Designing a Minibinder for a DUF6935 Domain

The target is a DUF6935 domain-containing protein from Eubacteriales, the bacterial order; DUF stands for "domain of unknown function". The binding site considered here poses a mixed chemical problem. Greasy side chains, mainly phenylalanine and methionine, lie close to acids and bases, and a neighbouring loop exposes polar backbone groups. A binder has to cover the greasy parts while giving the charged and polar groups suitable partners. No laboratory measurements were used: the structures and the binding outcomes alike are computational predictions.

The target sequence is: MTITFDKLPANLEELKAMPQASLNEPEYTAALFLAVMMHYPVNKEETYEMLEFLKGPYGLSTFEKQFLADRMADGQEYVVRSFFNGTSPENDYTPSMPYTVETERGFDQVIDGRMKIFISSSGADSKRHILLRHKPSTNQWFIEDQMLLAMIRAPKSSDPWA

The starting minibinder, 74 residues long, is: VSDFDDDDDDDEDLREWLRQLRRYYREYKEALDDDEVSREDVEAALHYLRWAMQKLAENFGLSEDELIAFLRRR

Predicted complex (target, then binder):
Amino acid sequence: MTITFDKLPANLEELKAMPQASLNEPEYTAALFLAVMMHYPVNKEETYEMLEFLKGPYGLSTFEKQFLADRMADGQEYVVRSFFNGTSPENDYTPSMPYTVETERGFDQVIDGRMKIFISSSGADSKRHILLRHKPSTNQWFIEDQMLLAMIRAPKSSDPWA
Amino acid sequence: VSDFDDDDDDDEDLREWLRQLRRYYREYKEALDDDEVSREDVEAALHYLRWAMQKLAENFGLSEDELIAFLRRR
Repeated sequence: MTITFDKLPANLEELKAMPQASLNEPEYTAALFLAVMMHYPVNKEETYEMLEFLKGPYGLSTFEKQFLADRMADGQEYVVRSFFNGTSPENDYTPSMPYTVETERGFDQVIDGRMKIFISSSGADSKRHILLRHKPSTNQWFIEDQMLLAMIRAPKSSDPWA
Repeated sequence: VSDFDDDDDDDEDLREWLRQLRRYYREYKEALDDDEVSREDVEAALHYLRWAMQKLAENFGLSEDELIAFLRRR
């Protein structure tokens, strides 16, 4: 499934106004994780509030905040950008407008209320994944575990041997 | 949200961090045992696990041996 964003959210109010904020497809929640994480370098506190919405009943733990802080430290912002269409190591992972994300379901059917979503990165040879959990009473999908932010090749401009 | 009782918060944080460590360990083991999962994906799962082990050691003073023993018991 291709998810398209005409604009990225800067805060929780803007996130909730997006069509994908219904969270009624696991692909929406998966792609929105990337969309909100694009804001992390601008304002991490607004990003944490948006992530709380995507985490739902799980909430955003101190464990997860520490992981994101370490992953988004100096020169690592490209990792999130690498999941958007039109990015490569050669263009500093600069996405083309509109912002698009290619998603694929990892299971043929929902298993124990869960779906794994695979997302391609232009900086990796294989897809990364995120695990979503379904809340049946509201028909919403929330992030259980994100495994997206690992093993993405640095941009060509940051390589001293490029 | 902002309750900073040091003793209670540290115990709850440690329990949550150990729970997350076990979830990352499960992800790694499942990837390792799945023939359809690429070597790169196994290494990506391992990256999360290694990070969690390192941060538990740094934040809570647990040794690698203690963390391995925890993972083996459950």

The starting binder meets the target with two helices. On helix 1, the binder's W17, Q20 and Y24 touch the target's F63, while R23 forms salt bridges with E144 and D145 and E27 hydrogen-bonds to H129. On helix 2, W51 covers F63 and F67 and hydrogen-bonds to D70, which also pairs with K55. Y48 reaches the strand and loop from Q146 to A150. Further along, E40 and D41 pair with R128 and hydrogen-bond to S126. This design was the first template, and each variant below was compared with the template of the moment.

The first variant carried Q20I, on helix 1. Predicted affinity fell sharply, and the template stayed as it was. Q20 had rested against the target's F63, but with I20 the modelling did not settle on a trustworthy bound arrangement, so its contacts cannot be read. Isoleucine could in principle still touch a phenylalanine, so the loss of the polar amide may be what mattered.

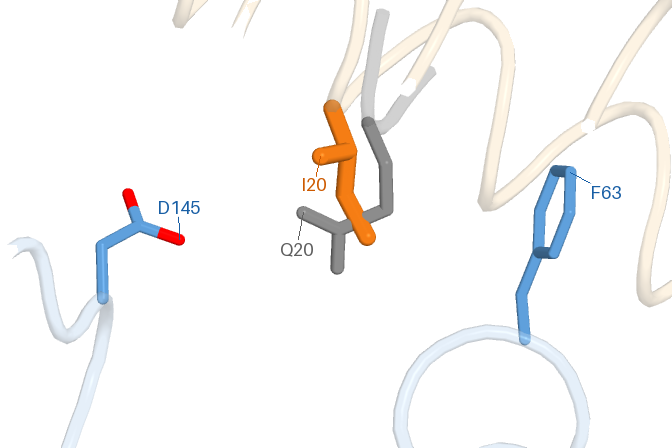
Q20I, with the old side chain in gray, the new one in orange and the target's F63 and D145 in blue. Throughout, dashed lines are the polar contacts of just the one model drawn; the text follows the consensus of the predictions, so the two can differ.

Next came A44P, on helix 2, where the binder's A44 sat against the target's R128 and M151. This change brought a large fall in predicted affinity and was not kept. Again, no reliable bound pose emerged. Proline lacks the backbone NH that helices normally use for hydrogen bonding, so a likely reason is damage to the helix itself rather than to one contact.

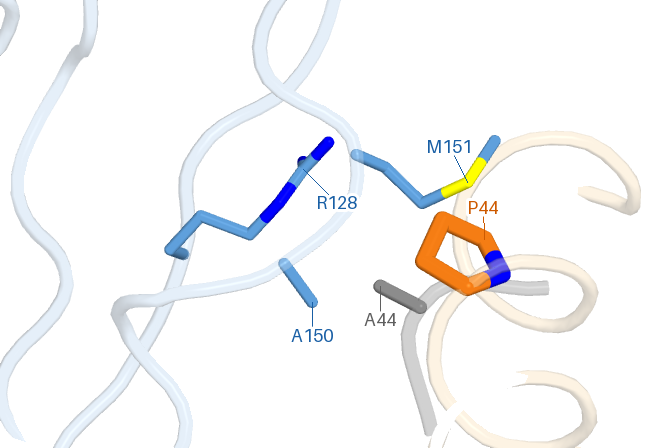
A44P, laid onto the earlier design's pose, near the target's R128, A150 and M151.

E40Q removed a negative charge from the start of helix 2. Predicted affinity fell, though less drastically, and E40 remained in the template. Q40 kept its hydrogen bonds to S126 and to the backbone of D125 and S126. What disappeared was the salt bridge to the target's R128. Losing the charge also eased a repulsion with D125, but the prediction suggests that the partnership with R128 was worth more.

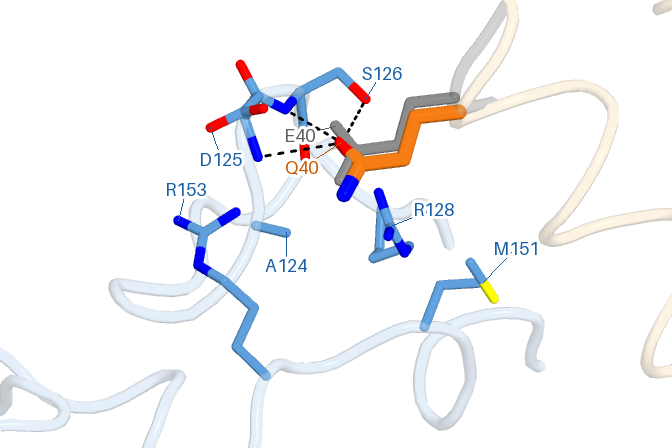
E40Q, with the target's A124, D125, S126, R128, M151 and R153.

At position 24 of helix 1, the next variant carried Y24H. Its predicted affinity fell, and the change was dropped. Y24 had touched both F63 and M147 of the target; H24 kept only the contact with F63. Histidine is a smaller and more polar ring, which plausibly suits this greasy pair less well than tyrosine.

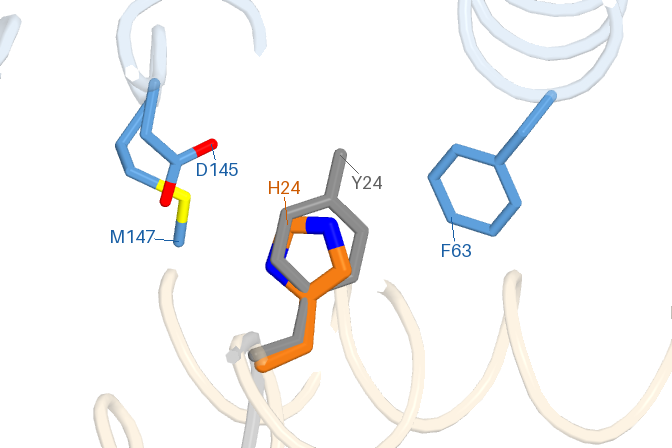
Y24H, with the target's F63, D145 and M147.

The same position then received Y24I. Predicted affinity dropped steeply, and Y24 stayed. The model gave no dependable placement of this variant on the target, so there are no contacts to compare. Isoleucine is greasy but has no aromatic ring, and, read together with Y24H, the result suggests that this spot favors a large aromatic side chain.

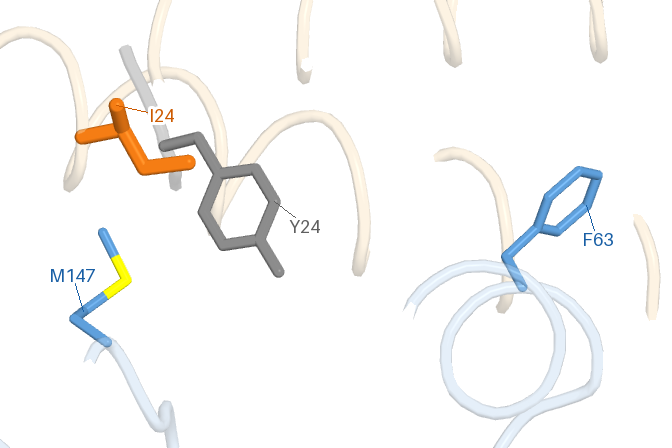
Y24I, with the target's F63 and M147.

W51Y exchanged one large aromatic for another in the middle of helix 2. Predicted affinity rose, and this variant became the template. Y51 still covered the target's F63 and F67 and kept a hydrogen bond to D70, while adding hydrogen bonds to the backbone of Q66 and F67. Elsewhere, the binder's Q20 gained a hydrogen bond to D145, and E27 a salt bridge with K116. Tyrosine's hydroxyl, combined with its ring, probably suits this mixed patch.

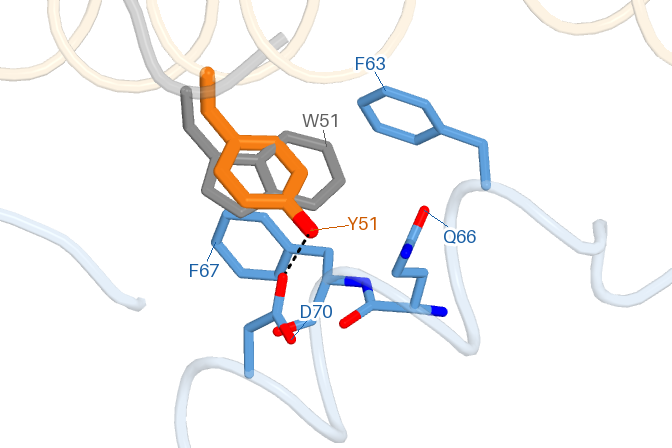
W51Y, with the target's F63, Q66, F67 and D70.

One turn earlier on helix 2, the next change was Y48V. The predicted affinity fell by a wide margin, so Y48 was retained. In the template, Y48 touched F67, M147 and A150 among others, and hydrogen-bonded to Q146 and to the backbone of L148 and L149. The valine variant had no bound pose that could be relied on. Valine offers neither a ring nor a polar group, which may leave too little to hold this strand and loop.

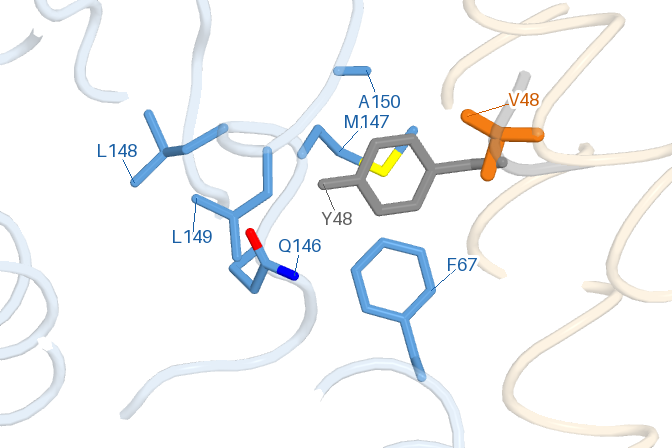
Y48V, laid onto the earlier design's pose, near the target's F67, Q146, M147, L148, L149 and A150.

Position 44 came up again, this time as A44V. Predicted affinity rose, and V44 was carried forward. The side chain met the same target residues as before, R128 and M151, while the binder's Y48 lost a contact with L149. The list of contacts therefore doesn't account for the gain. Valine does have more nonpolar surface than alanine, which may help beside M151.

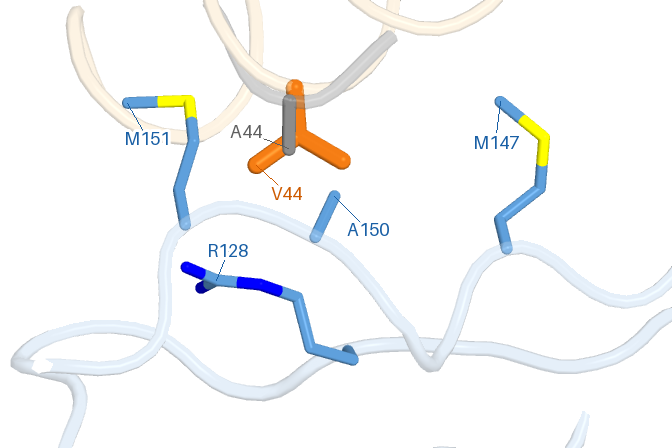
A44V, with the target's R128, M147, A150 and M151.

Y51F, made in the new template, removed a single hydroxyl group from helix 2. For so small an edit the effect was large: predicted affinity fell far below the template's, and Y51 stayed. F51 still touched F63, F67 and D70, but the hydrogen bonds to D70 and to the backbone of Q66 and F67 were gone. Because the ring and its contacts remained, the hydroxyl is the likeliest source of the loss.

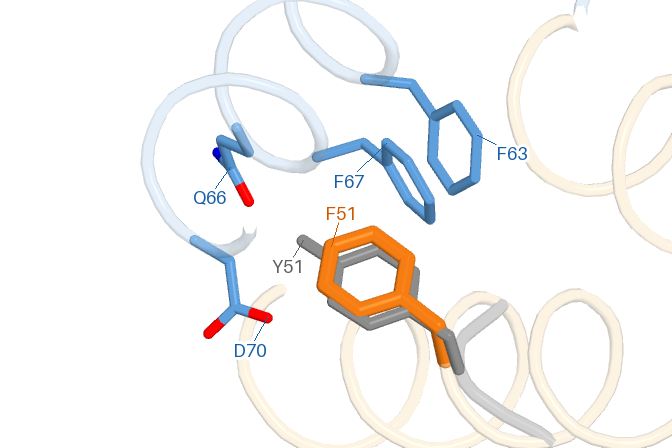
Y51F, with the target's F63, Q66, F67 and D70.

Two changes on helix 1 came together in the next variant, E16R + E27D. Predicted affinity fell, and neither was kept. R16 gained a hydrogen bond to the backbone of the target's Y58 and still touched S61. D27, however, lost the salt bridge with K116 and the hydrogen bond to H129, and was left near the like-charged D145. Aspartate's shorter side chain may explain those losses, but the pair was not separated, so the fall cannot be assigned to either change.

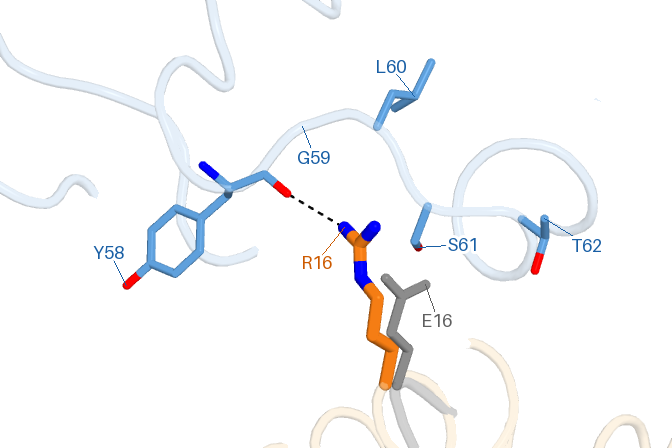
E16R, with the target's Y58, G59, L60, S61 and T62.

D9L placed a greasy residue near the beginning of helix 1. Predicted affinity was essentially unchanged, and the template kept D9. The aspartate had no lasting contact with the target, whereas L9 touched T62. One extra contact at the edge of the interface evidently made little difference to the prediction.

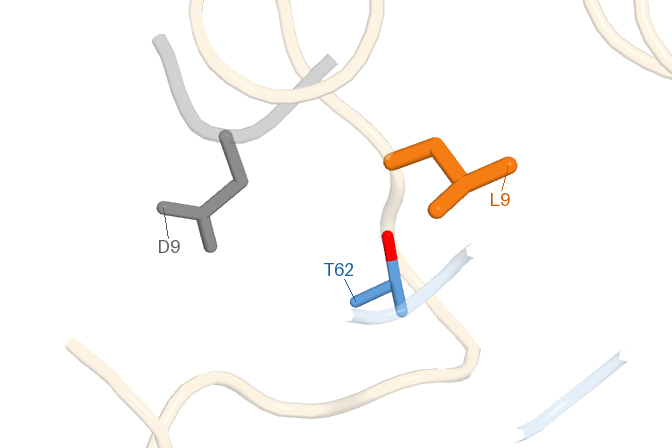
D9L, with the old binder laid onto the new pose, near the target's T62.

Another paired variant, W17Y + H47F, altered both helices. Predicted affinity rose, and both changes entered the template. On helix 1, W17 had touched T62 and F63 and hydrogen-bonded to T62; Y17 kept the touching contacts and hydrogen-bonded to Q66 instead. On helix 2, H47 had hydrogen-bonded to R71 and touched A150, while F47 reached F67, R71, A150 and M151. The broader greasy contact of F47 is an attractive explanation, but the two changes were never tested apart, so the credit stays shared.

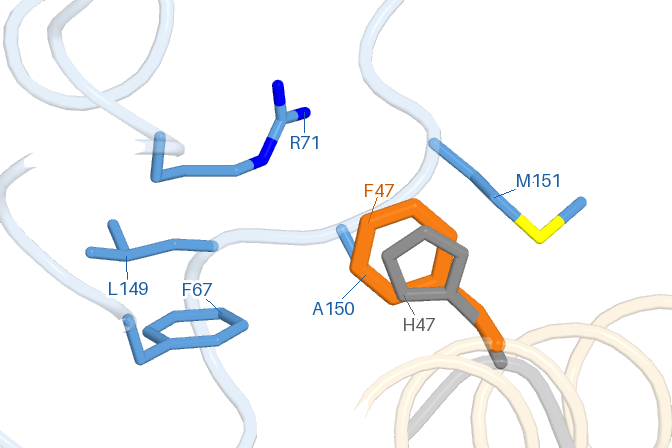
H47F, with the target's F67, R71, L149, A150 and M151.

Y48H returned to the position where valine had been tried. This time predicted affinity held level with the template, and Y48 was kept. H48 still touched F67 and M147, but it lost the contact with A150 and the hydrogen bonds to Q146 and to the backbone of L148 and L149. Those losses would lead one to expect a fall, so the contacts do not explain the result. Histidine does keep an aromatic, polar ring, which valine lacks.

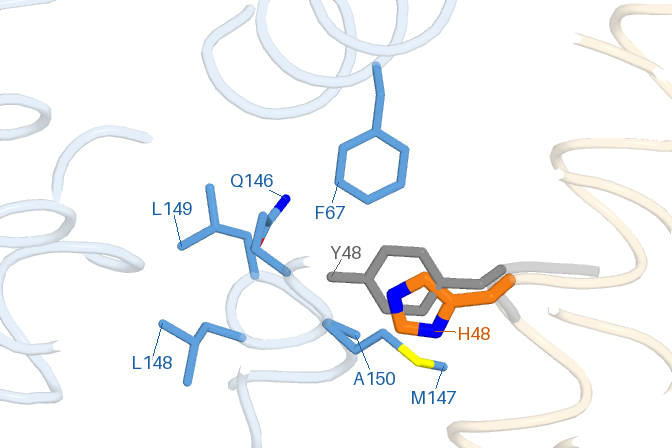
Y48H, with the target's F67, Q146, M147, L148, L149 and A150.

The same histidine was then combined with a change near the end of helix 2, giving Y48H + N59R. Predicted affinity was again about the same, and the template did not change. N59 had hydrogen-bonded to the target's Q66; R59 only came near T62, and the binder's Y17 also lost its hydrogen bond to Q66. With Y48H alone also neutral, adding arginine made no clear difference in that setting. The hydrogen bonds to Q66 may contribute little.

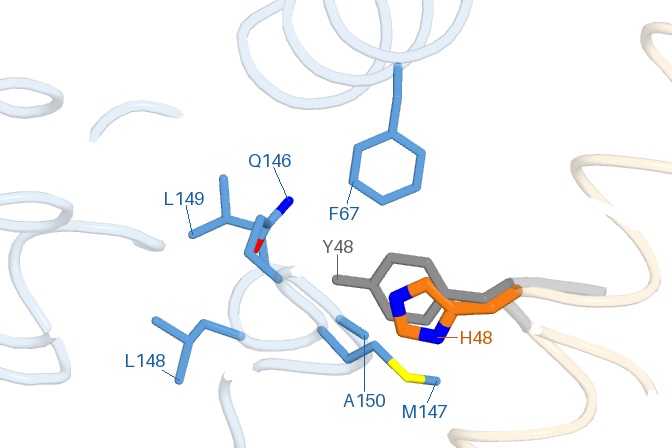
Y48H, from the variant that also carried N59R, with the target's F67, Q146, M147, L148, L149 and A150.

Q20F + E43M made one position on each helix greasier. Predicted affinity fell heavily, and both changes were dropped. F20 touched S61, F63 and E64 but lost the hydrogen bond that Q20 had made to D145. M43 stayed against M151, much as E43 had. Other contacts shifted too: D13 left T62, F47 left M151, and Y51 lost its hydrogen bond to D70. The swap at 20 is a reasonable suspect, given the earlier isoleucine result, but this pair does not prove it.

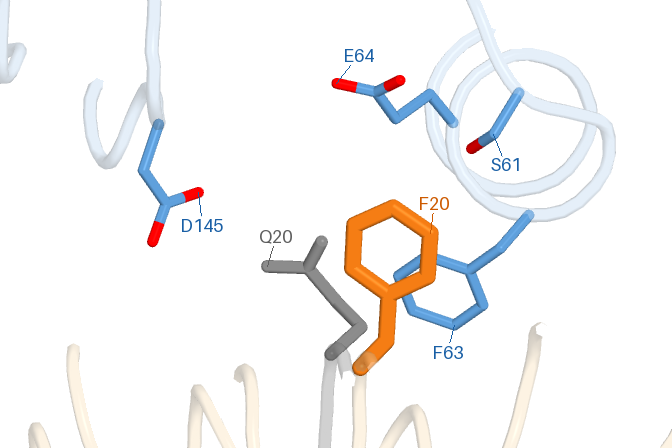
Q20F, with the target's S61, F63, E64 and D145.

Helix 1 was changed at two places in D13Q + Y17L. The outcome was a large drop in predicted affinity, and the template kept D13 and Y17. D13 had touched and hydrogen-bonded to T62, while Q13 made only slight contact there. L17 still met F63 but lost T62 and the hydrogen bond to Q66. Leucine has neither tyrosine's ring nor its hydroxyl, which may have hurt, though the share owed to each change is unknown.

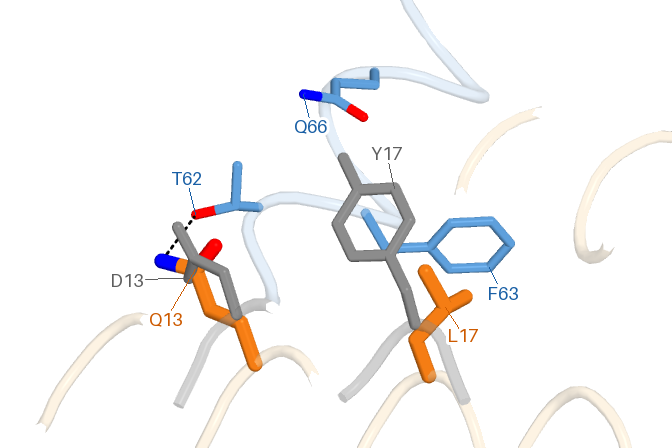
D13Q and Y17L, with the target's T62, F63 and Q66.

D9L was then tried in the updated template. Predicted affinity once more stayed about level, and D9 remained. L9 made only a glancing approach to T62. At the binder's start, S2 gained a hydrogen bond to D70, and D3 a salt bridge with the target's K44. These additions did not shift the prediction, perhaps because they lie at the fringe of the interface.

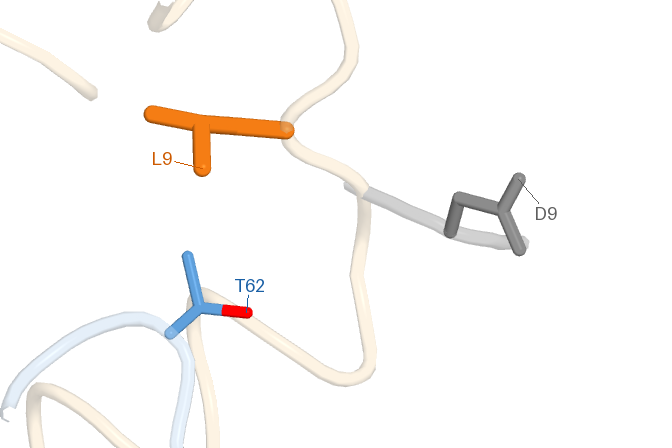
D9L in the updated template, with the old binder laid onto the new pose, near the target's T62.

D35G altered the loop between the two helices. Predicted affinity did not move appreciably, and D35 stayed. Neither aspartate nor glycine had a lasting contact with the target. Glycine makes a backbone more flexible, but any such effect was too small to show here.

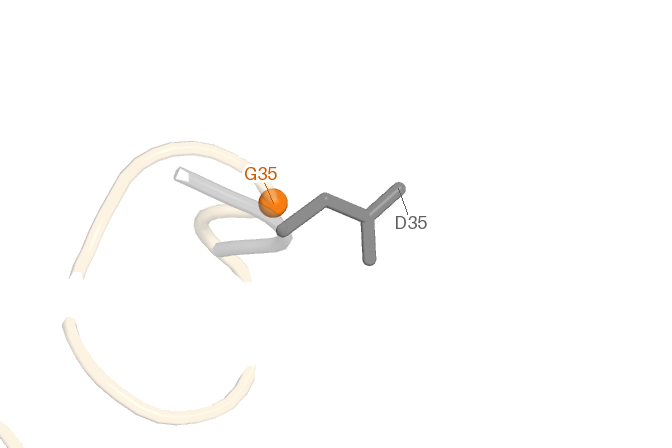
D35G, in the loop between the binder's helices, with no target residue close enough to be drawn.

Y51R put a positive charge at the centre of helix 2. Predicted affinity plunged, and Y51 was kept. R51 touched only F67, losing F63, D70 and all of tyrosine's hydrogen bonds. Some contacts appeared elsewhere, including V44 with A150 and Y48 with Q146 and L149, while F47 lost F67 and D13 lost T62. Arginine's charge might have been expected to suit D70, but the model showed no such pairing, and the lost aromatic ring probably weighed more.

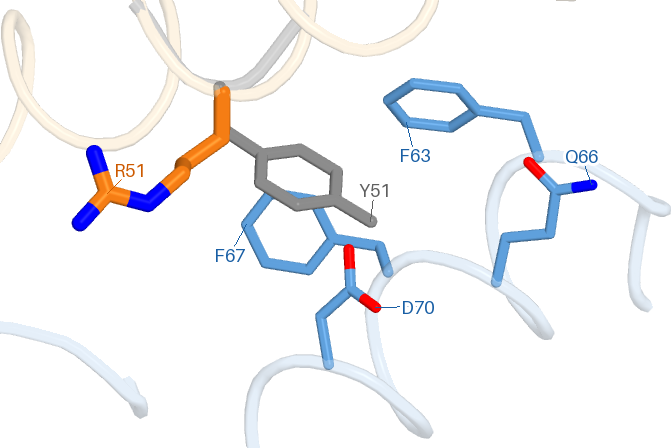
Y51R, with the target's F63, Q66, F67 and D70.

The best design overall was therefore the last template, which differs from the starting binder by W17Y, A44V, H47F and W51Y. Its predicted affinity is far above that of the start, and its modelled interface is confident.

The final sequence is: VSDFDDDDDDDEDLREYLRQLRRYYREYKEALDDDEVSREDVEVALFYLRYAMQKLAENFGLSEDELIAFLRRR

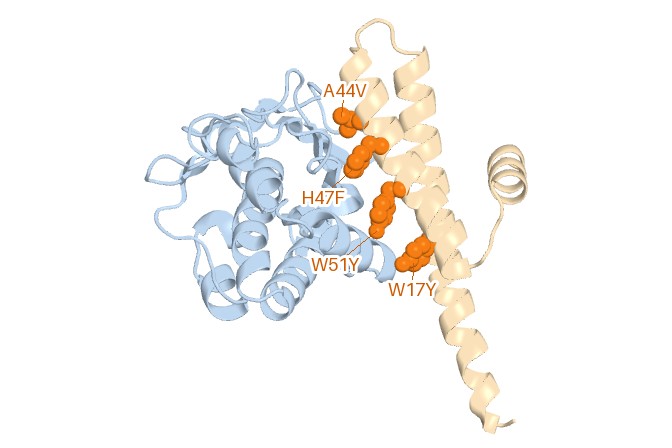
The whole final complex, with the target in pale blue, the binder in pale orange and the side chains that differ from the start as orange spheres.

What does this target want from a binder? The predictions favor an aromatic core with polar groups in chosen places. Position 51 is the clearest case: it needs a ring to cover F63 and F67, and a hydroxyl to hydrogen-bond to D70 and the backbone of Q66 and F67. Tryptophan was predicted to be weaker there, and phenylalanine and arginine much weaker. Position 24 favors tyrosine against F63 and M147, over either histidine or isoleucine. Position 48 tolerated tyrosine or histidine but not valine, so an aromatic, polar side chain seems the safer choice.

Around this core, the polar and charged partners matter. Glutamine at 20 sits well between F63 and D145; isoleucine was predicted to be much weaker, and phenylalanine fared badly too, though alongside another change. Glutamate at 40 is favored for its charge, which pairs with R128. Glutamate at 27 pairs with K116 and H129 in the final model, and the shorter aspartate looks risky, though it was tested only together with E16R. R23 and K55 answer the acids D145 and D70, but neither was varied.

Position 44 favors a small nonpolar side chain, with valine predicted to be better than alanine, and proline is best avoided within this helix. Tyrosine at 17 and phenylalanine at 47 are favored as a pair, without proof of what each adds. The remaining edges look forgiving: changes at 9 and 35 had little predicted effect, and an arginine at 59 added no clear effect beside histidine at 48. The predictions favor spending design effort on the aromatic centre and its charged surroundings, and treating greasy replacements for polar residues with caution.